Biochemist: The target is an autophagy-related protein from Morchella, possibly just one domain of it, and the binder is a 66-residue minibinder.

Target sequence: MFKDDFNFAIRQEKYMAIMKKYPKCVPIVCESGSRGLHHMCRREFSVERTQTLAGVMWRIRRDAKVSETEALFVMVDGVVQPSSIEMGIIYDWAKDEDGWLYITYVKENTFGEEVKEVKEA

Starting binder: QDDLFPDENDPEVRRRLDELHILHSRQMIALYRRSKASGSMSPKALRQFARSIRIHKKKVIKILSQ

Modelled complex:
């Protein structure tokens, strides 16, 4: 996990660096929340504010090898987000204190086993 | 930049995204029902998920009405 690998100061430095390079974009960290999903080679991205979550999910499917027929969901703060939403909107209400938006992608299995692994908080 | 996201202004990409929006709506509704029945998602998370489904439904209705 990005927060496990880098302390707050380093995450904030990385945020400042990416914002300097792409000042009109929003920085996201994209991580797997499911066992058995392929990890993406890269988890840090800068995306246009008007980029829909669907476009991000298209990239996740390609990189994590999720077929078009398999269910894929993206969660922010434990809440599934609609694929039609623009990333800038999610960023504005859910960005972390370190400047990054954290999104978690999960694959639906044919059984509800992954849902059972998520405890009610 | 090294990584590419799909160009949503490309008509073929937009057509594919419209299909995925419809599929995603059905998949979210199925997950919502299963999570509610099993109790695997908190009442707060279920309310927020239901809001996500309703927001997304507006997009799907627009696609289907074209």
């Amino acid at each position: 996990m990005f927060k496990d690998d880098f302390n707050f100061a380093i995450r904030q430095e990385k945020y400042m660096a990416i914002m300097k390079k792409y000042p009109k974009c929003v920085p996201i960290v994209c991580e797997s929340g499911s066992r058995g999903l392929h990890h993406m080679c890269r988890r840090e991205f800068s995306v246009e504010r008007t980029q829909t979550l669907a476009g991000v999910m298209w990239r996740i499917r390609r990189d994590a090898k999720v077929s078009e027929t398999e269910a894929l969901f993206v969660m922010v703060d434990g809440v599934v987000q609609p694929s039609s939403i623009e990333m800038g909107i999610i960023y504005d209400w859910a960005k972390d204190e370190d400047g990054w938006l954290y999104i978690t992608y999960v694959k639906e299995n044919t059984f509800g086993e992954e849902v059972k692994e998520v405890k009610e908080a | 930049q090294d990584d590419l996201f799909p160009d949503e202004n490309d008509p073929e990409v937009r057509r594919r995204l419209d299909e995925l929006h419809i599929l995603h709506s059905r998949q979210m509704i199925a997950l919502y029902r299963r999570s509610k029945a099993s109790g695997s998602m908190s009442p707060k998370a279920l309310r927020q998920f239901a809001r996500s489904i309703r927001i997304h439904k507006k997009k799907v209705i627009k696609i289907l009405s074209q």

Where does the binder sit?

Structural biologist: Its N-terminal loop lies near the target's F45–V47 strand and the helix bearing W58. Its two helices cover the target's F73 and the V79–S84 loop. All structures and binding changes here are computational predictions, with no measurement to confirm them.

Biochemist: The first trial is F49→I, in the binder's second helix. What happens?

Structural biologist: It brings a large predicted loss. F49 rests against the target's V80, whereas isoleucine finds no lasting contact, and the binder's M28 also leaves V80 and P82. The shorter, branched side chain probably cannot fill the ring's space. The starting design remains the parent sequence, the best so far, on which each trial builds.

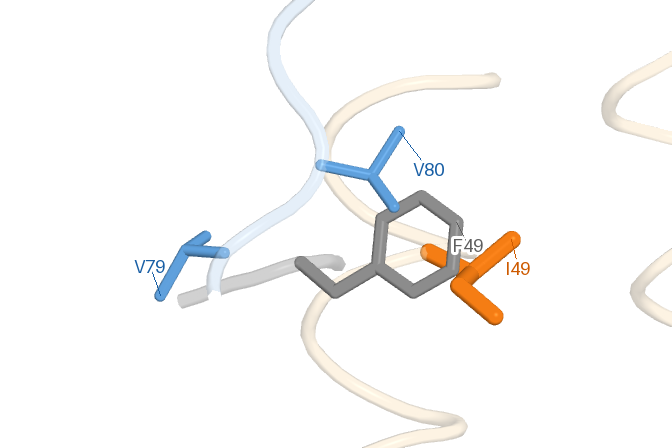
F49→I beside target V79 and V80, with the old side chain gray, the new one orange and target residues blue. Dashes in these pictures mark polar contacts in a single prediction; only those that persist from model to model count as bonds in the text.

Biochemist: What about Q27→A/H56→Y, one mutation in each helix?

Structural biologist: The predicted loss is large, and the variant has no reliable binding pose. In the parent sequence, Q27 touches the target's A71 and F73, while H56 lies along P82–S84 and hydrogen bonds to S84. With the pose uncertain, neither mutation can be singled out.

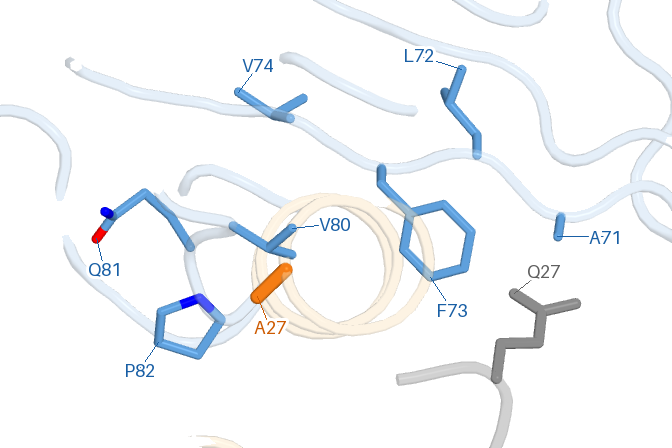
Q27→A, overlaid on the earlier design's pose, near target A71, F73 and V80.

Biochemist: And D2→G/P6→V in the N-terminal loop?

Structural biologist: That is a predicted gain, and it becomes the parent sequence. Position 2 only grazes the target either way. V6 keeps proline's contacts with the target's G55 and W58 and adds a backbone hydrogen bond to Q51, plausibly because valine has the amide hydrogen that proline lacks. The loop also rearranges: the binder's D3 pairs with the backbone of target S46, and L4 replaces F5 against target F45. The two mutations' contributions cannot be separated.

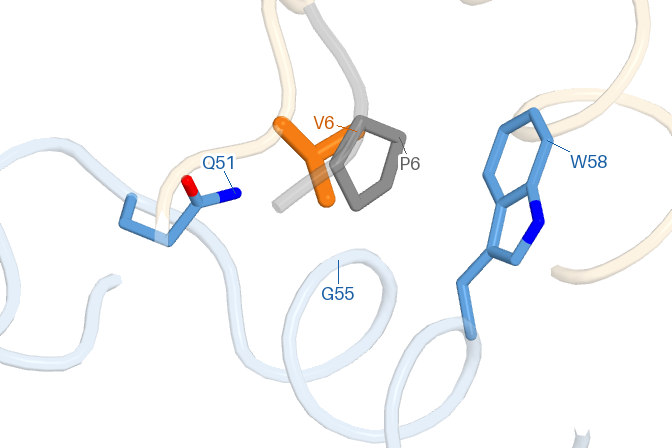
P6→V with target Q51, G55 and W58.

Biochemist: How does Q27→H fare in the first helix?

Structural biologist: It gives a predicted loss and is dropped. Histidine touches the target's A71 and F73 just as glutamine does, but the hydrogen bond to the backbone of target S83 passes from the binder's H24 to H56. The stiffer ring may nudge the helix, though the local contacts do not explain the result.

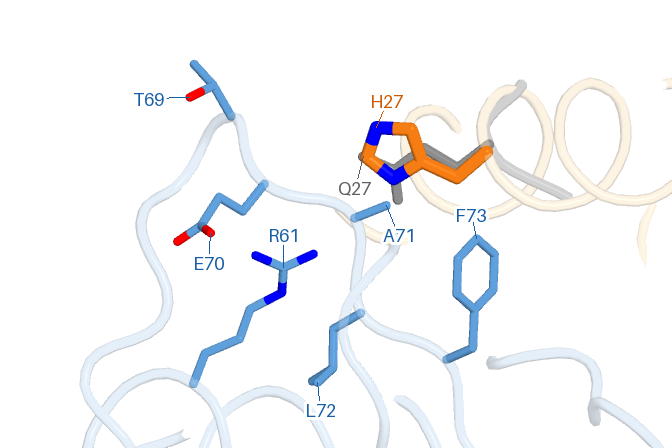
Q27→H near target R61, A71 and F73.

Biochemist: Staying in that helix, what does L17→E/R34→F do?

Structural biologist: A large loss is predicted, and the pose shifts. L17 sits against the target's A54 and W58, a nonpolar patch ill suited to a charge; glutamate instead hydrogen bonds to T52. Phenylalanine gives up R34's salt bridge to target E108 and finds no stable partner. Either mutation could be responsible.

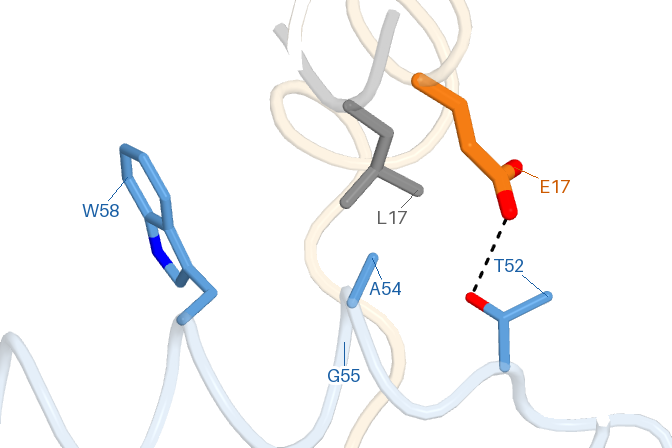
L17→E with target T52, A54 and W58.

Biochemist: Back in the loop, what about F5→Y?

Structural biologist: Predicted binding is essentially unchanged, so F5 stays. Both rings lean on the target's E48, and the added hydroxyl makes no new bond.

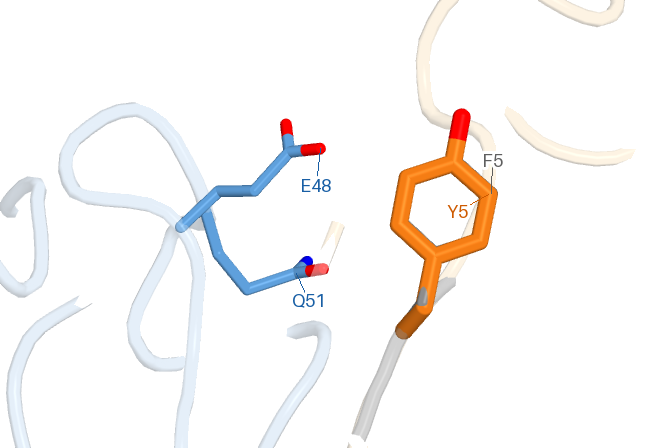
F5→Y beside target E48 and Q51.

Biochemist: And reversing a loop charge with E8→K?

Structural biologist: The result is a large predicted loss. E8 hydrogen bonds to the target's Q51 and T52, including the T52 backbone, while lysine merely brushes T50. A carboxylate accepts hydrogen bonds and lysine's ammonium group can only donate them, which probably explains why this anchor disappears.

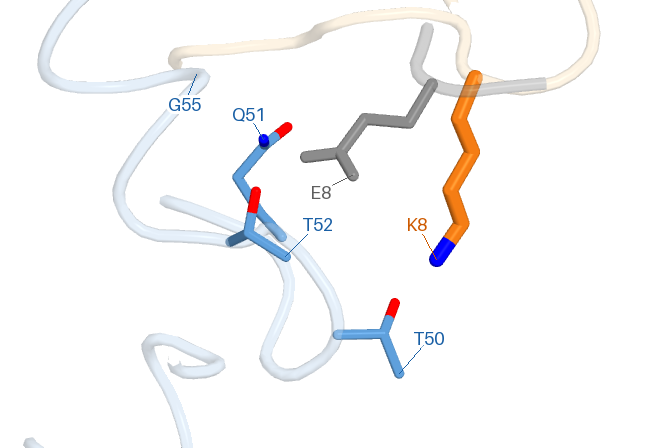
E8→K with target T50, Q51 and T52.

Biochemist: What if Q27→H comes with a terminal mutation, as Q1→P/Q27→H?

Structural biologist: Again there is a predicted loss. Proline trades Q1's contact with target E48 for glancing ones. H27 still touches A71 and F73, and the binder's H24 again loses its bond to the target's S83 backbone. Since Q27→H alone fares similarly, it may account for the result.

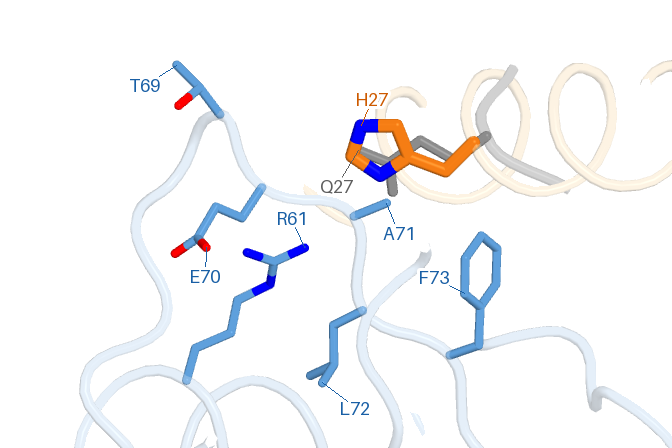
Q27→H, from the paired variant, near target R61, A71 and F73.

Biochemist: Next is D3→V/K59→S, in the loop and second helix.

Structural biologist: This pair shows a large predicted loss. D3 forms a salt bridge with the target's R42, hydrogen bonds to S46 and touches Y22 and F45; uncharged valine keeps only Y22. Short S59 scarcely reaches target S84, which K59 lies against, and the binder's H24 loses its bonds to the Q81 and S83 backbones. Both regions suffer, so the cause stays unresolved.

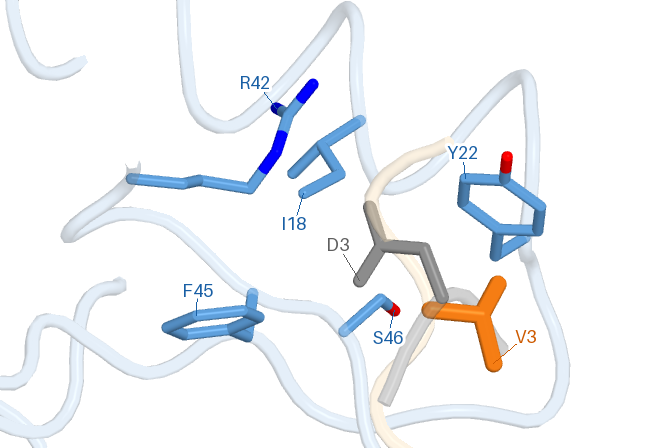
D3→V with target Y22, R42, F45 and S46.

Biochemist: How about L4→A/F49→Y, also in the loop and second helix?

Structural biologist: The predicted loss is large here too. L4 nestles among the target's F45, V47, V56 and R59 and pairs with the S46 backbone, whereas alanine only skims R59. Y49 still meets target V80, but the binder's M28 no longer does. An underfilled pocket, an awkward hydroxyl or both could be the cause.

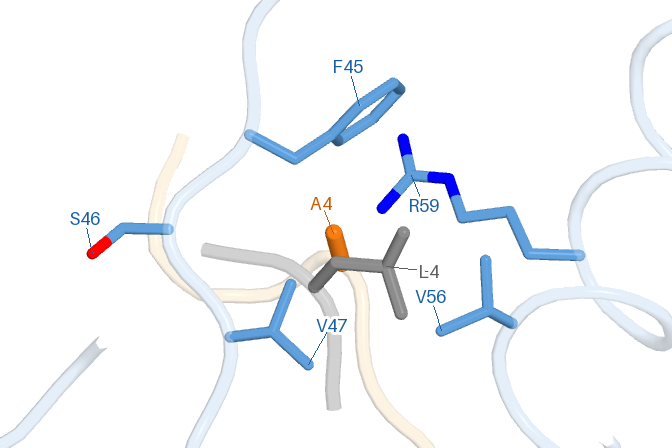
L4→A with target F45, V47, V56 and R59.

Biochemist: And L4→V on its own?

Structural biologist: It makes no appreciable difference to predicted binding, and L4 is retained. Valine has no persistent target contact, but the binder's F5 moves from E48 onto the target's F45, V47 and V56. This suggests that a neighboring hydrophobic side chain can fill the pocket instead.

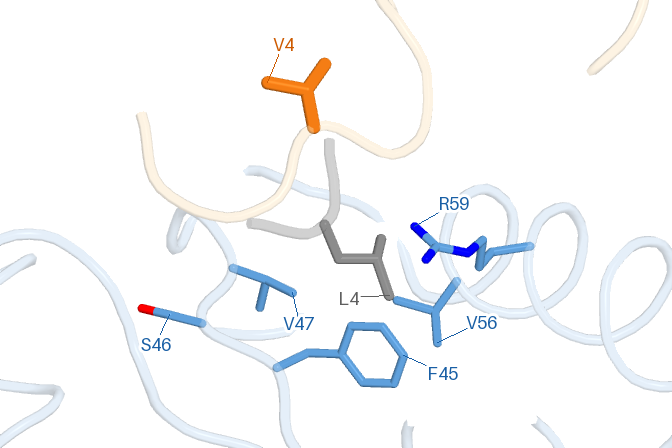
L4→V with target F45, V47 and V56.

Biochemist: What does H21→N do in the first helix?

Structural biologist: It yields a predicted gain and joins the parent sequence. Asparagine preserves histidine's hydrogen bond to the target's S83 and its contact with S84, while no longer pressing against S83. A compact amide may fit these small polar residues more comfortably, although no added contact accounts for the gain.

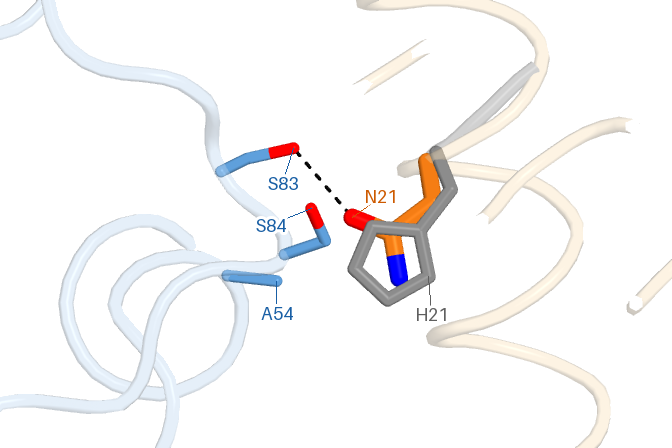
H21→N near target A54, S83 and S84.

Biochemist: In the second helix, what about S52→I?

Structural biologist: The prediction is about level, so serine stays. Isoleucine keeps the contact with target P82 but cannot make serine's hydrogen bond to the V80 backbone, and the binder's H56 loses its bond to the S84 backbone. More nonpolar surface against the proline may compensate.

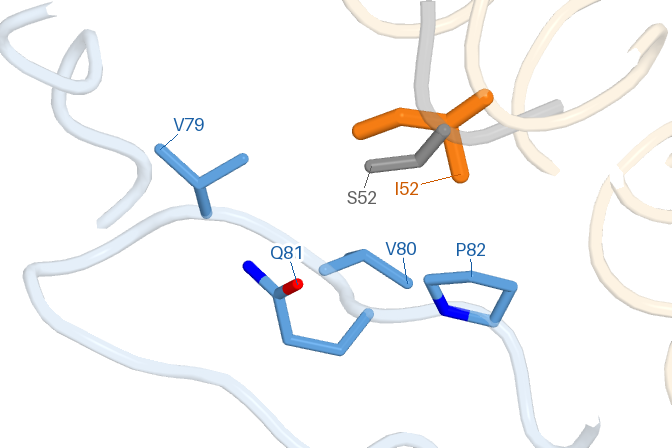
S52→I beside target V80 and P82.

Biochemist: And removing a first-helix side chain with L31→G?

Structural biologist: Neither a gain nor a loss is predicted, and L31 remains. Leucine touches the target's F73 and F111, while glycine hardly reaches F111. Meanwhile the binder's Q27 gains hydrogen bonds to target R61 and the E70 backbone, and F49 meets F111, perhaps offsetting the missing leucine.

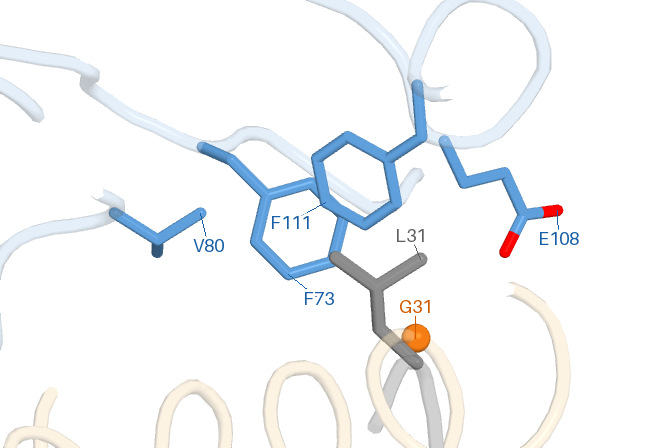
L31→G with target F73 and F111.

Biochemist: Returning to position 52, how does S52→N fare?

Structural biologist: A predicted gain, and it is carried into the parent sequence. Like serine, asparagine hydrogen bonds to the target's V80 backbone and touches P82, so the contacts alone do not explain it. It may combine serine's bonding ability with some of the bulk that isoleucine offers.

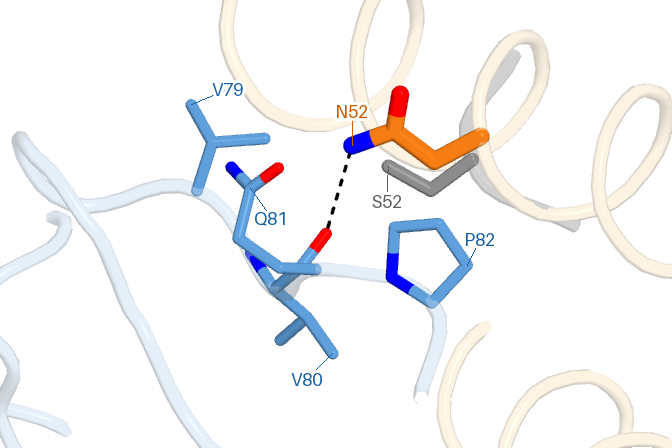
S52→N beside target V80 and P82.

Biochemist: What about M28→Q/K59→R, one in each helix?

Structural biologist: They produce a large predicted loss. Glutamine keeps methionine's contacts with the target's F73 and V80 and bonds to the Q81 backbone, but leaves P82. R59 touches S84 as lysine does. The binder's H24 and H56 lose their bonds to the target's S83 and S84 backbones, respectively. A polar amide may suit this hydrophobic patch poorly, but arginine's part cannot be excluded.

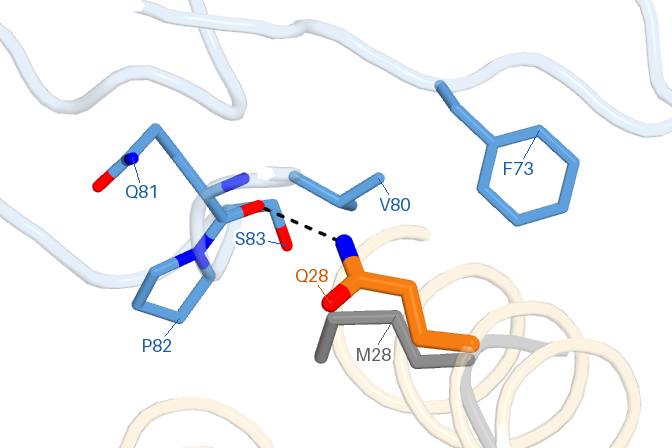
M28→Q with target F73, V80, Q81 and P82.

Biochemist: Which design is best overall?

Structural biologist: The one carrying D2→G/P6→V/H21→N/S52→N. It shows a large predicted gain over the start, with a confidently modelled interface.

Final binder: QGDLFVDENDPEVRRRLDELNILHSRQMIALYRRSKASGSMSPKALRQFARNIRIHKKKVIKILSQ

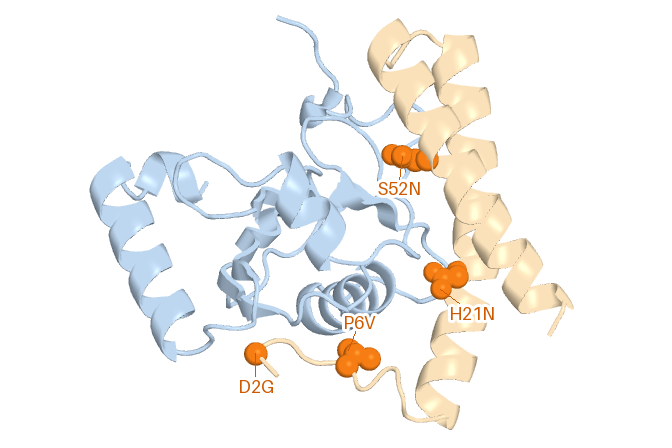
The final complex, with the target pale blue, the binder pale orange and side chains that differ from the start as orange spheres.

Biochemist: So what does this target want from a binder?

Structural biologist: In the binder's loop, the predictions favor glutamate at 8 to accept hydrogen bonds around target Q51 and T52, and a hydrophobic side chain from 4 or 5 in the F45/V47/V56 pocket. G2 and V6 are favored as a pair. In the helices, they favor asparagine at 21 and 52, bonding to target S83 and the V80 backbone, along with glutamine at 27 and phenylalanine at 49. The binder's H24 also seems important, since its bond to the S83 backbone disappears in several predicted losses.

On weaker evidence from paired mutations, they favor keeping acidic D3 by target R42, nonpolar L17 by W58 and M28 by F73 and V80, basic R34 by E108, and H56 and K59 along S84. Binder positions 5 and 31 tolerate the mutations tried. The clearest things to avoid, by these predictions, are lysine at 8, isoleucine at 49 and histidine at 27.